Interviewer: The target is the 8.4 kDa cro protein: MTSIAPPLPDASATTIEALIQDCGGVSVVARALKLSRQSVWEWLERGRLPWSELDGRTQYAPVLAGMQRELSLSVDDIRRIGLTI

The starting minibinder is: MSATARRTARNFFNLMRKMMEDVGPVPSVERKFRRKGEALASDPSLSSAQLREALLQLLTEFYIDLRREAAKLAAQ

Structure prediction before any mutation:
Amino acid sequence: MTSIAPPLPDASATTIEALIQDCGGVSVVARALKLSRQSVWEWLERGRLPWSELDGRTQYAPVLAGMQRELSLSVDDIRRIGLTI
Amino acid sequence: MSATARRTARNFFNLMRKMMEDVGPVPSVERKFRRKGEALASDPSLSSAQLREALLQLLTEFYIDLRREAAKLAAQ
């Protein structure tokens, strides 16, 4: 009875939580990016990557794109998660 | 301006505000980008998807300008 709704129709509906889980979870992502787990948890709490992804100071989205297992979000899709316009 | 365009512009301005909470406000940069956002939202030739894409690109430019100008003020 507790099945998940049909797959989200596009990247604007994907959450940071869904992405991080698809990349192997908080600990795996933190290790791959050489970040504390707390940093990754902050992304989950805020629902988005840090603003530094927008101005290029950090390049987390390209790494996350390569770590996806079932999802196929582009780098731009990942950077825009949580930016609701 | 349509109701959809008004809501999209409101969401854009909300994201600008969140960025200024992080970086600090710079009124000149805020005014410049508010005018640009309003102009895009009022452009009848843009579809909803085109408006969203244009505002996302504008948001990136806003963040870059905001950080640059805020850094200049901090260095005075």
């Amino acid at each position: 009875m507790t099945s998940i709704a049909p797959p989200l129709p596009d990247a604007s509906a994907t959450t940071i939580e869904a992405l991080i889980q698809d990349c192997g979870g908080v600990s795996v992502v933190a290790r791959a990016l050489k970040l504390s787990r707390q940093s990754v948890w902050e992304w989950l709490e805020r629902g988005r990557l840090p603003w530094s992804e927008l101005d290029g100071r950090t390049q987390y989205a390209p790494v996350l794109a390569g770590m996806q297992r079932e999802l196929s979000l582009s780098v731009d899709d990942i950077r825009r998660i949580g930016l609701t316009i | 301006m349509s109701a959809t365009a008004r809501r999209t512009a409101r969401n854009f301005f909300n994201l600008m505000r969140k960025m200024m909470e992080d970086v600090g406000p710079v009124p000149s940069v805020e005014r410049k980008f508010r005018r640009k956002g309003e102009a895009l939202a009022s452009d009848p030739s843009l579809s909803s998807a085109q408006l969203r894409e244009a505002l996302l690109q504008l948001l990136t430019e806003f963040y870059i300008d905001l950080r640059r100008e805020a850094a200049k003020l901090a260095a005075q």

Designer: Every structure and outcome here comes from computer prediction, with nothing measured in an assay.

Interviewer: The first mutant carries L55V and L56F. On the binder's third helix, L55 touches target I85, and L56 lies against target R80, L83 and I85. What happens?

Designer: It is expected to be a stronger binder and becomes the running best. Both new residues keep those partners, though binder T8 and F12 lose I85. The aromatic ring may fill this largely nonpolar patch better, but either mutation could be responsible.

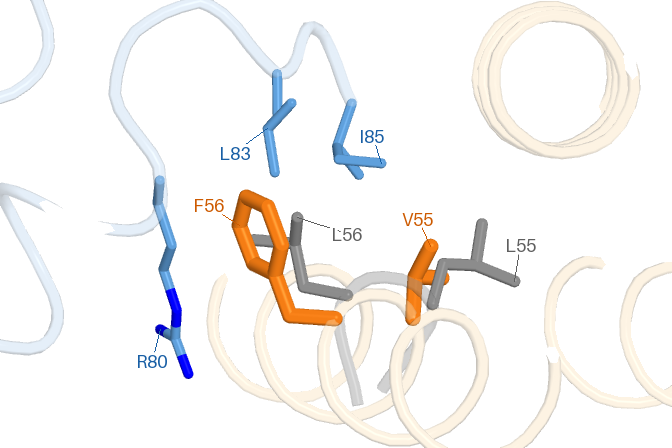
L56F and L55V beside target R80, L83 and I85, with old side chains gray, new ones orange and target residues blue. In every panel, a dashed line is a polar contact in that particular model; a bond that most other predictions lack is treated as absent in the text.

Interviewer: What about E53Y, V55E and Y63W? E53 forms a salt bridge with target R80, and V55 touches target I85. Y63 meets target W51 and D55 and hydrogen-bonds to R57.

Designer: A much weaker binder is expected. The pose shifts, and W63 hydrogen-bonds to target D55 and the W51 backbone. But Y53 trades the salt bridge for contact with target P6, and charged E55 only grazes I85, losses that probably outweigh the new bonds.

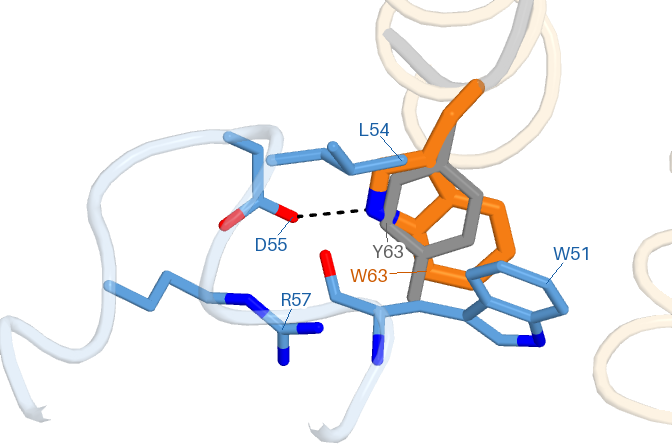
Y63W near target W51, L54, D55 and R57, with the old binder overlaid on the new pose.

Interviewer: And L59P with R67K? L59 has no steady contact, while R67 forms a salt bridge with target D55 and rests against the like-charged R57.

Designer: This mutant is expected to bind far more weakly and cannot be placed reliably on the target. Proline probably disrupts the third helix, so lysine's share is unclear.

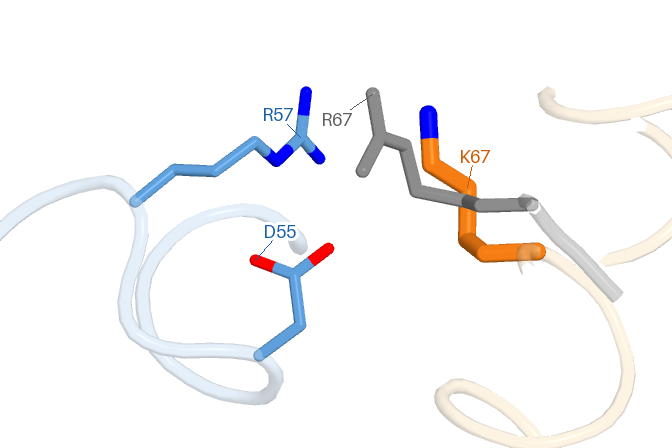
R67K beside target D55 and R57.

Interviewer: Next come F56Q and R67A. F56 covers target R80, L83 and I85, and R67 pairs with target D55.

Designer: Predicted binding is much weaker, with no dependable pose. Losing a large nonpolar surface and a salt bridge together probably undermines both ends of the helix's contact face.

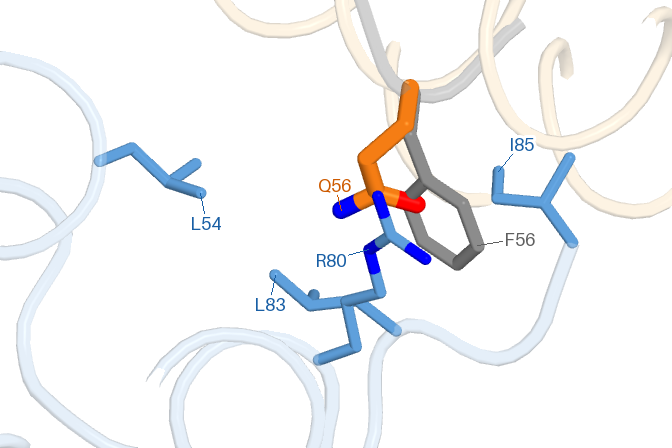
F56Q among target L54, R80, L83 and I85.

Interviewer: How about V55R and R67Y, replacing the residues that meet target I85 and D55, respectively?

Designer: The expectation is a far weaker binder, and its position is uncertain. A charge beside nonpolar I85 may be costly, and tyrosine cannot form a salt bridge.

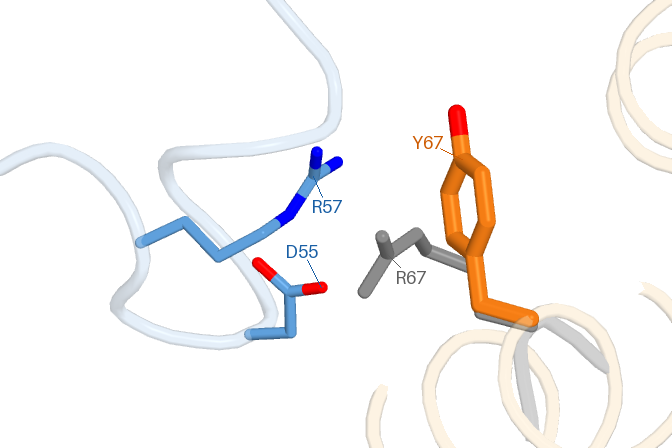
R67Y near target D55 and R57, overlaid on the earlier design's pose.

Interviewer: Take N11V, T60M and R67W. N11, on the first helix, touches target T84 and I85. T60 grazes target L54, and R67 pairs with target D55.

Designer: Together they should make a much weaker binder, and no convincing complex emerges. Losing R67's charge is a plausible cause, though the other mutations may contribute.

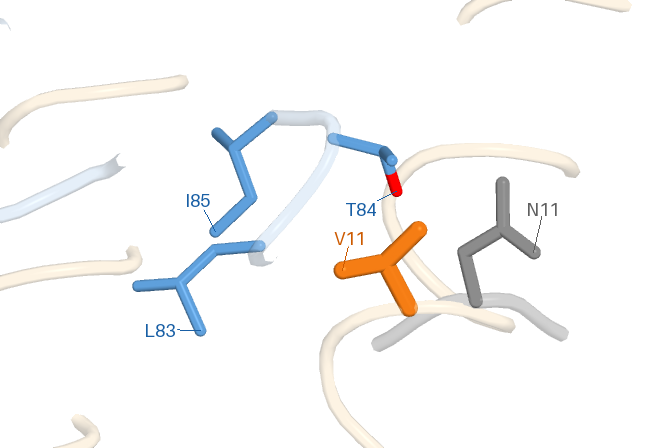
N11V beside target L83, T84 and I85.

Interviewer: What do M19I and T60V do? M19 lies against target W51, and T60 only brushes target L54.

Designer: They are expected to give a stronger binder, which becomes the running best. I19 keeps W51, and V60 settles against L54, plausibly because a methyl suits leucine better than a hydroxyl does. Binder K18 also reaches W51, and binder D22 gains a hydrogen bond to W51 and a salt bridge with target R48. Binder F56 loses target L83.

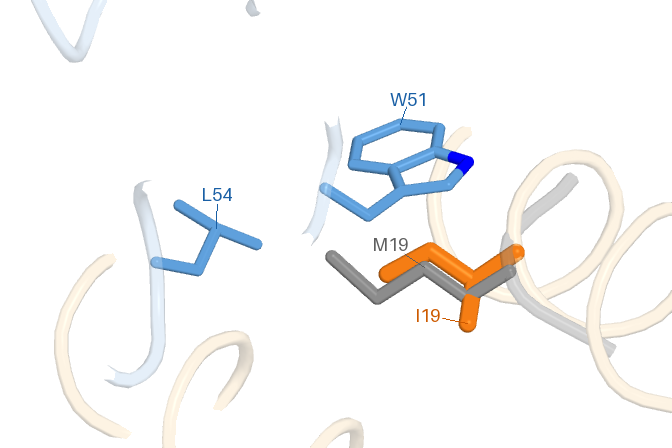
M19I with target W51 and L54.

Interviewer: Consider L15K and K18R. L15 sits against target L83 and I85, and K18 against target W51.

Designer: A far weaker binder is predicted, without a reliable placement. K18R conserves charge, so the likelier problem is putting lysine between nonpolar side chains.

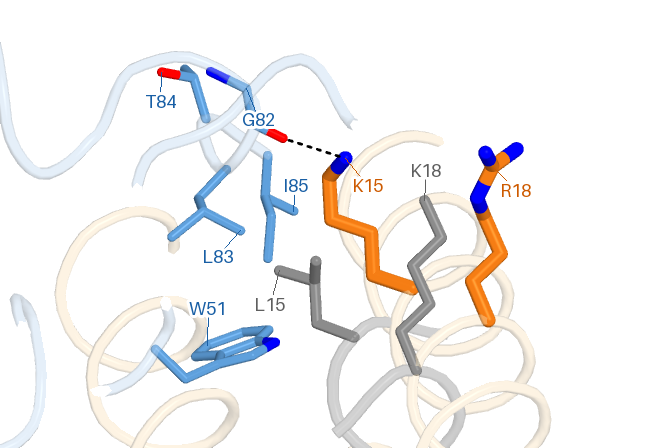
L15K and K18R near target W51, L83, T84 and I85.

Interviewer: What of T8S, A9L and Y63L? In the running best, T8 touches target I85 again and A9 has no steady partner. Y63 meets target W51, L54 and D55 and hydrogen-bonds to R57.

Designer: This one is expected to be a stronger binder, so all three mutations carry forward. S8 keeps I85, and L9 makes no steady contact. L63 gives up the hydrogen bond but retains its other partners, while binder L59 now reaches L54. A smaller residue at 63 may let the helix seat better, though its effect isn't isolated.

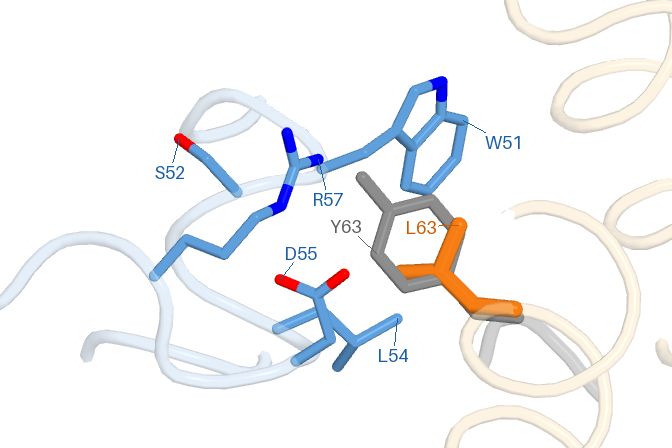
Y63L among target W51, L54, D55 and R57.

Interviewer: And Q57E with V60L? Binder Q57 skims target R80, and V60 rests on target L54.

Designer: The pair is expected to weaken binding. E57 still only skims R80, forming no salt bridge. L60 meets target D55 instead of L54, and binder F56 exchanges L54 for L83. Leucine may be too long to fit where valine does.

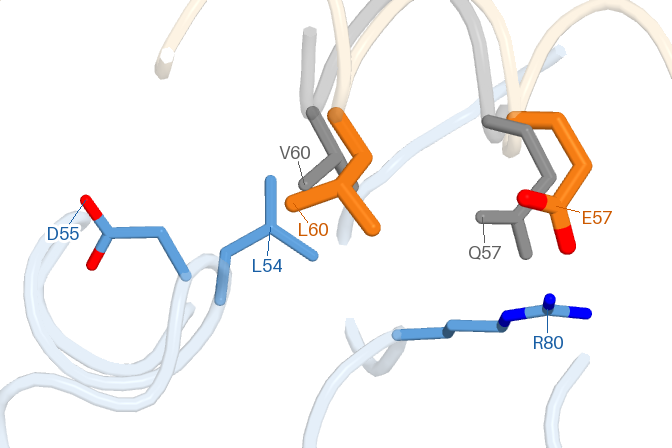
V60L and Q57E near target L54, D55 and R80.

Interviewer: Now L15G and D22L. L15 contacts target L83 and I85, while D22 pairs with target R48 and hydrogen-bonds to W51.

Designer: Expect a much weaker binder, with no trustworthy pose. Glycine removes a nonpolar side chain and may loosen the helix, and leucine can make neither of D22's polar bonds.

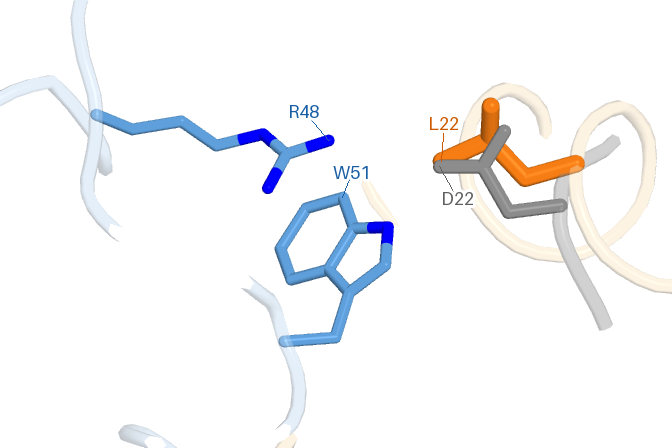
D22L near target R48 and W51, overlaid on the earlier design's pose.

Interviewer: What follows from R52Y, F56R and V60L? R52 touches target I85, F56 spans target L54, R80 and I85, and V60 meets L54.

Designer: Binding is predicted to be far weaker, and the arrangement is unresolved. Arginine at 56 would bring positive charge toward R80 and a nonpolar patch. V60L, shared with an earlier losing mutant, may add to the cost.

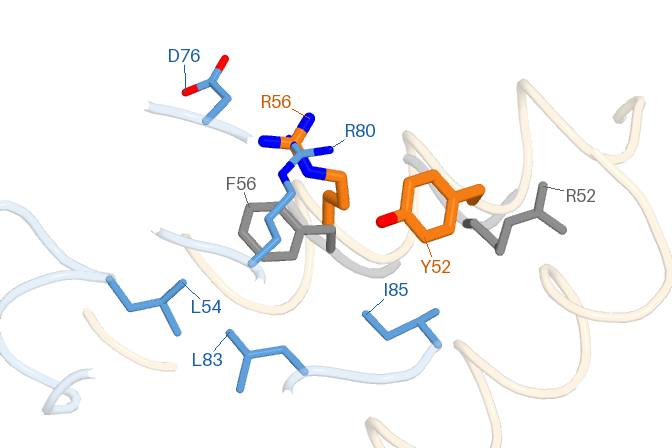
F56R and R52Y near target L54, R80, L83 and I85, overlaid on the earlier design's pose.

Interviewer: Then F56D, L63P and R67Y? F56 lies on target L54, R80 and I85, L63 on target W51, L54 and D55, and R67 pairs with D55.

Designer: This is expected to be a far weaker binder, and it finds no clear placement. The lost ring, the proline within a helix and the lost salt bridge could each be enough.

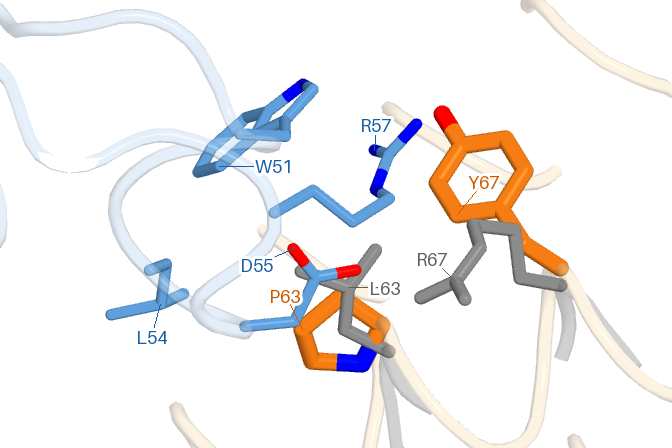
R67Y and L63P near target W51, L54, D55 and R57, overlaid on the earlier design's pose.

Interviewer: How do N11H, E53R and R67K fare? N11 touches target T84 and I85, while E53 and R67 form salt bridges with target R80 and D55, respectively.

Designer: They point to a much weaker binder in the predictions. H11 adds a hydrogen bond to the T84 backbone, and K67 keeps the D55 bridge but stops resting against target R57. R53 has no steady contact, making the charge reversal opposite R80 a likely culprit.

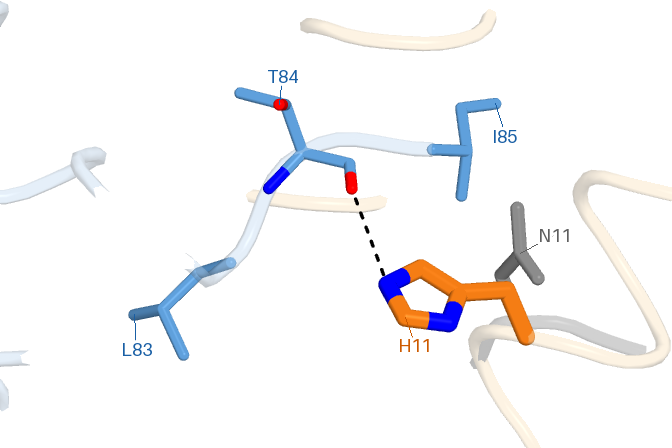
N11H beside target L83, T84 and I85.

Interviewer: What about N11T and R67W? N11 meets target T84 and I85, and R67 meets target D55 and R57.

Designer: Much weaker binding is expected, with no settled pose. Tryptophan removes the charge pairing with D55. Every mutant replacing R67 so far does badly, which suggests arginine matters, although each carries other mutations.

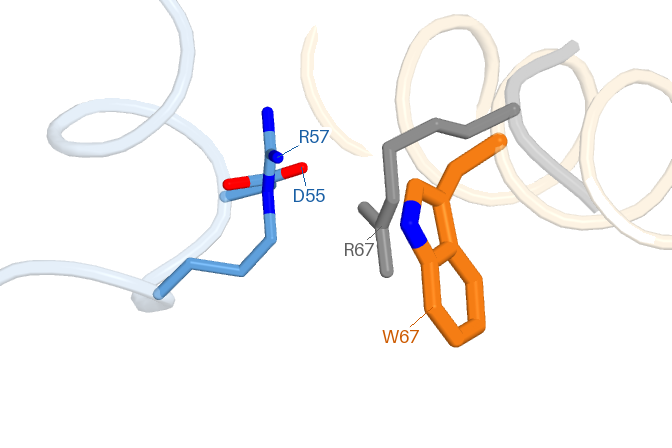
R67W near target D55 and R57, overlaid on the earlier design's pose.

Interviewer: Take S8M and F56Y. S8 touches target I85, and F56 covers target L54, R80 and I85.

Designer: Predicted binding is about the same, so the running best stays. Both residues keep their partners, and binder R52 gains a hydrogen bond to the I85 backbone. Tyrosine preserves the ring, which is probably what this patch needs.

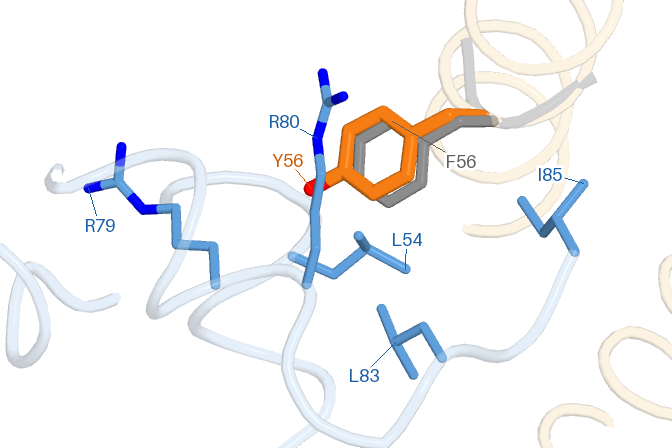
F56Y among target L54, R80, L83 and I85.

Interviewer: And D22N with V55A? D22 bonds to target R48 and W51, and V55 lies against target I85.

Designer: The mutant is expected to be a much weaker binder. Neutral N22 has no steady contact, and A55 hardly reaches I85. Binder F56 loses I85 and binder L15 loses target L83. New hydrogen bonds from binder N11 to target T84 apparently cannot compensate.

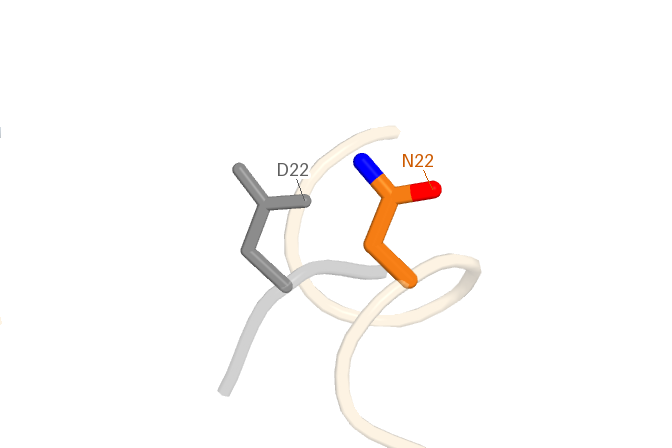
D22N, with the old binder overlaid on the new pose and no target residue near enough to draw.

Interviewer: What happens with D22E and L63F? D22 engages target R48 and W51, and L63 touches target W51, L54 and D55.

Designer: A weaker binder is expected. E22 keeps the W51 hydrogen bond but loses the R48 salt bridge, so length seems to matter as well as charge. F63 retains its partners, yet binder L59 loses L54, perhaps because the ring holds the helix away.

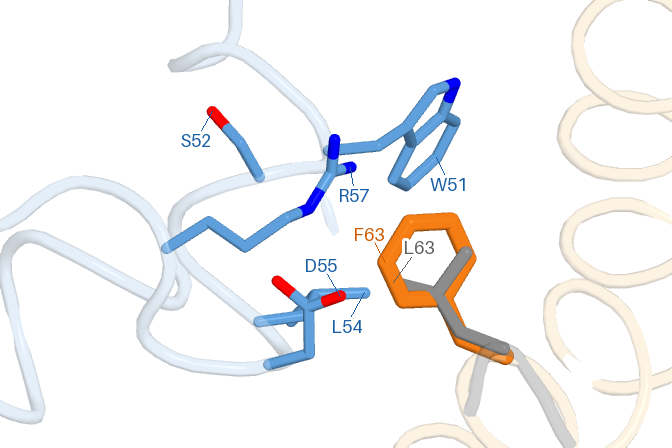
L63F among target W51, L54, D55 and R57.

Interviewer: How about F56L and V60H? F56 spans target L54, R80 and I85, and V60 sits on L54.

Designer: These are predicted to make a far weaker binder. L56 exchanges L54 for target L83, H60 only brushes L54 and target D55, and binder S8 loses I85. Losing both close contacts with L54 probably explains much of the drop.

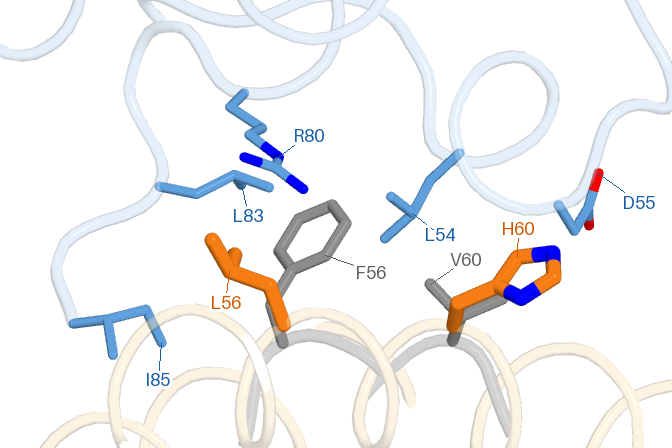
F56L and V60H near target L54, D55, R80, L83 and I85.

Interviewer: Which design is best overall?

Designer: The one combining T8S, A9L, M19I, L55V, L56F, T60V and Y63L. It is expected to be a much stronger binder than the start, and its interface is predicted with confidence.

Its sequence is: MSATARRSLRNFFNLMRKIMEDVGPVPSVERKFRRKGEALASDPSLSSAQLREAVFQLLVEFLIDLRREAAKLAAQ

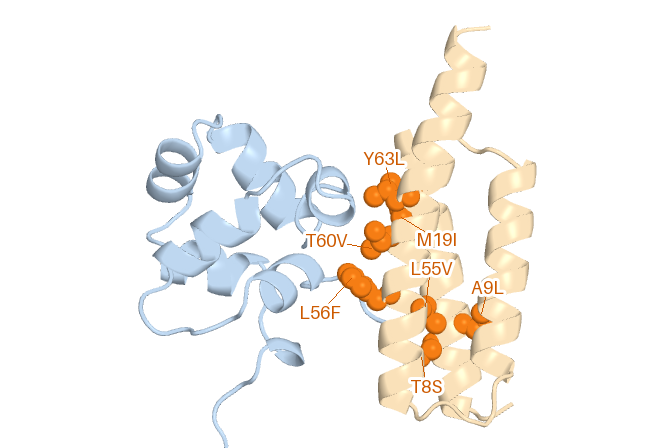
The whole final complex, with the target pale blue, the binder pale orange and side chains that differ from the start as orange spheres.

Interviewer: What does this target want from a binder?

Designer: The predictions favor nonpolar cover for target W51, L54, L83 and I85. That means leucine at binder position 15, isoleucine at 19, valine at 55 and 60, leucine at 59 and 63, and an aromatic ring at 56. Binder S8, N11 and R52 help surround I85.

They also favor three salt bridges: binder D22 to target R48, binder E53 to target R80, and binder R67 to target D55. Aspartate at 22 also hydrogen-bonds to W51.

They disfavor charge at binder positions 15, 55 and 56, larger residues at 60, proline in the third helix, and replacing the salt-bridging residues, even conservatively. Since the mutations always come in groups, each single-position preference remains an inference.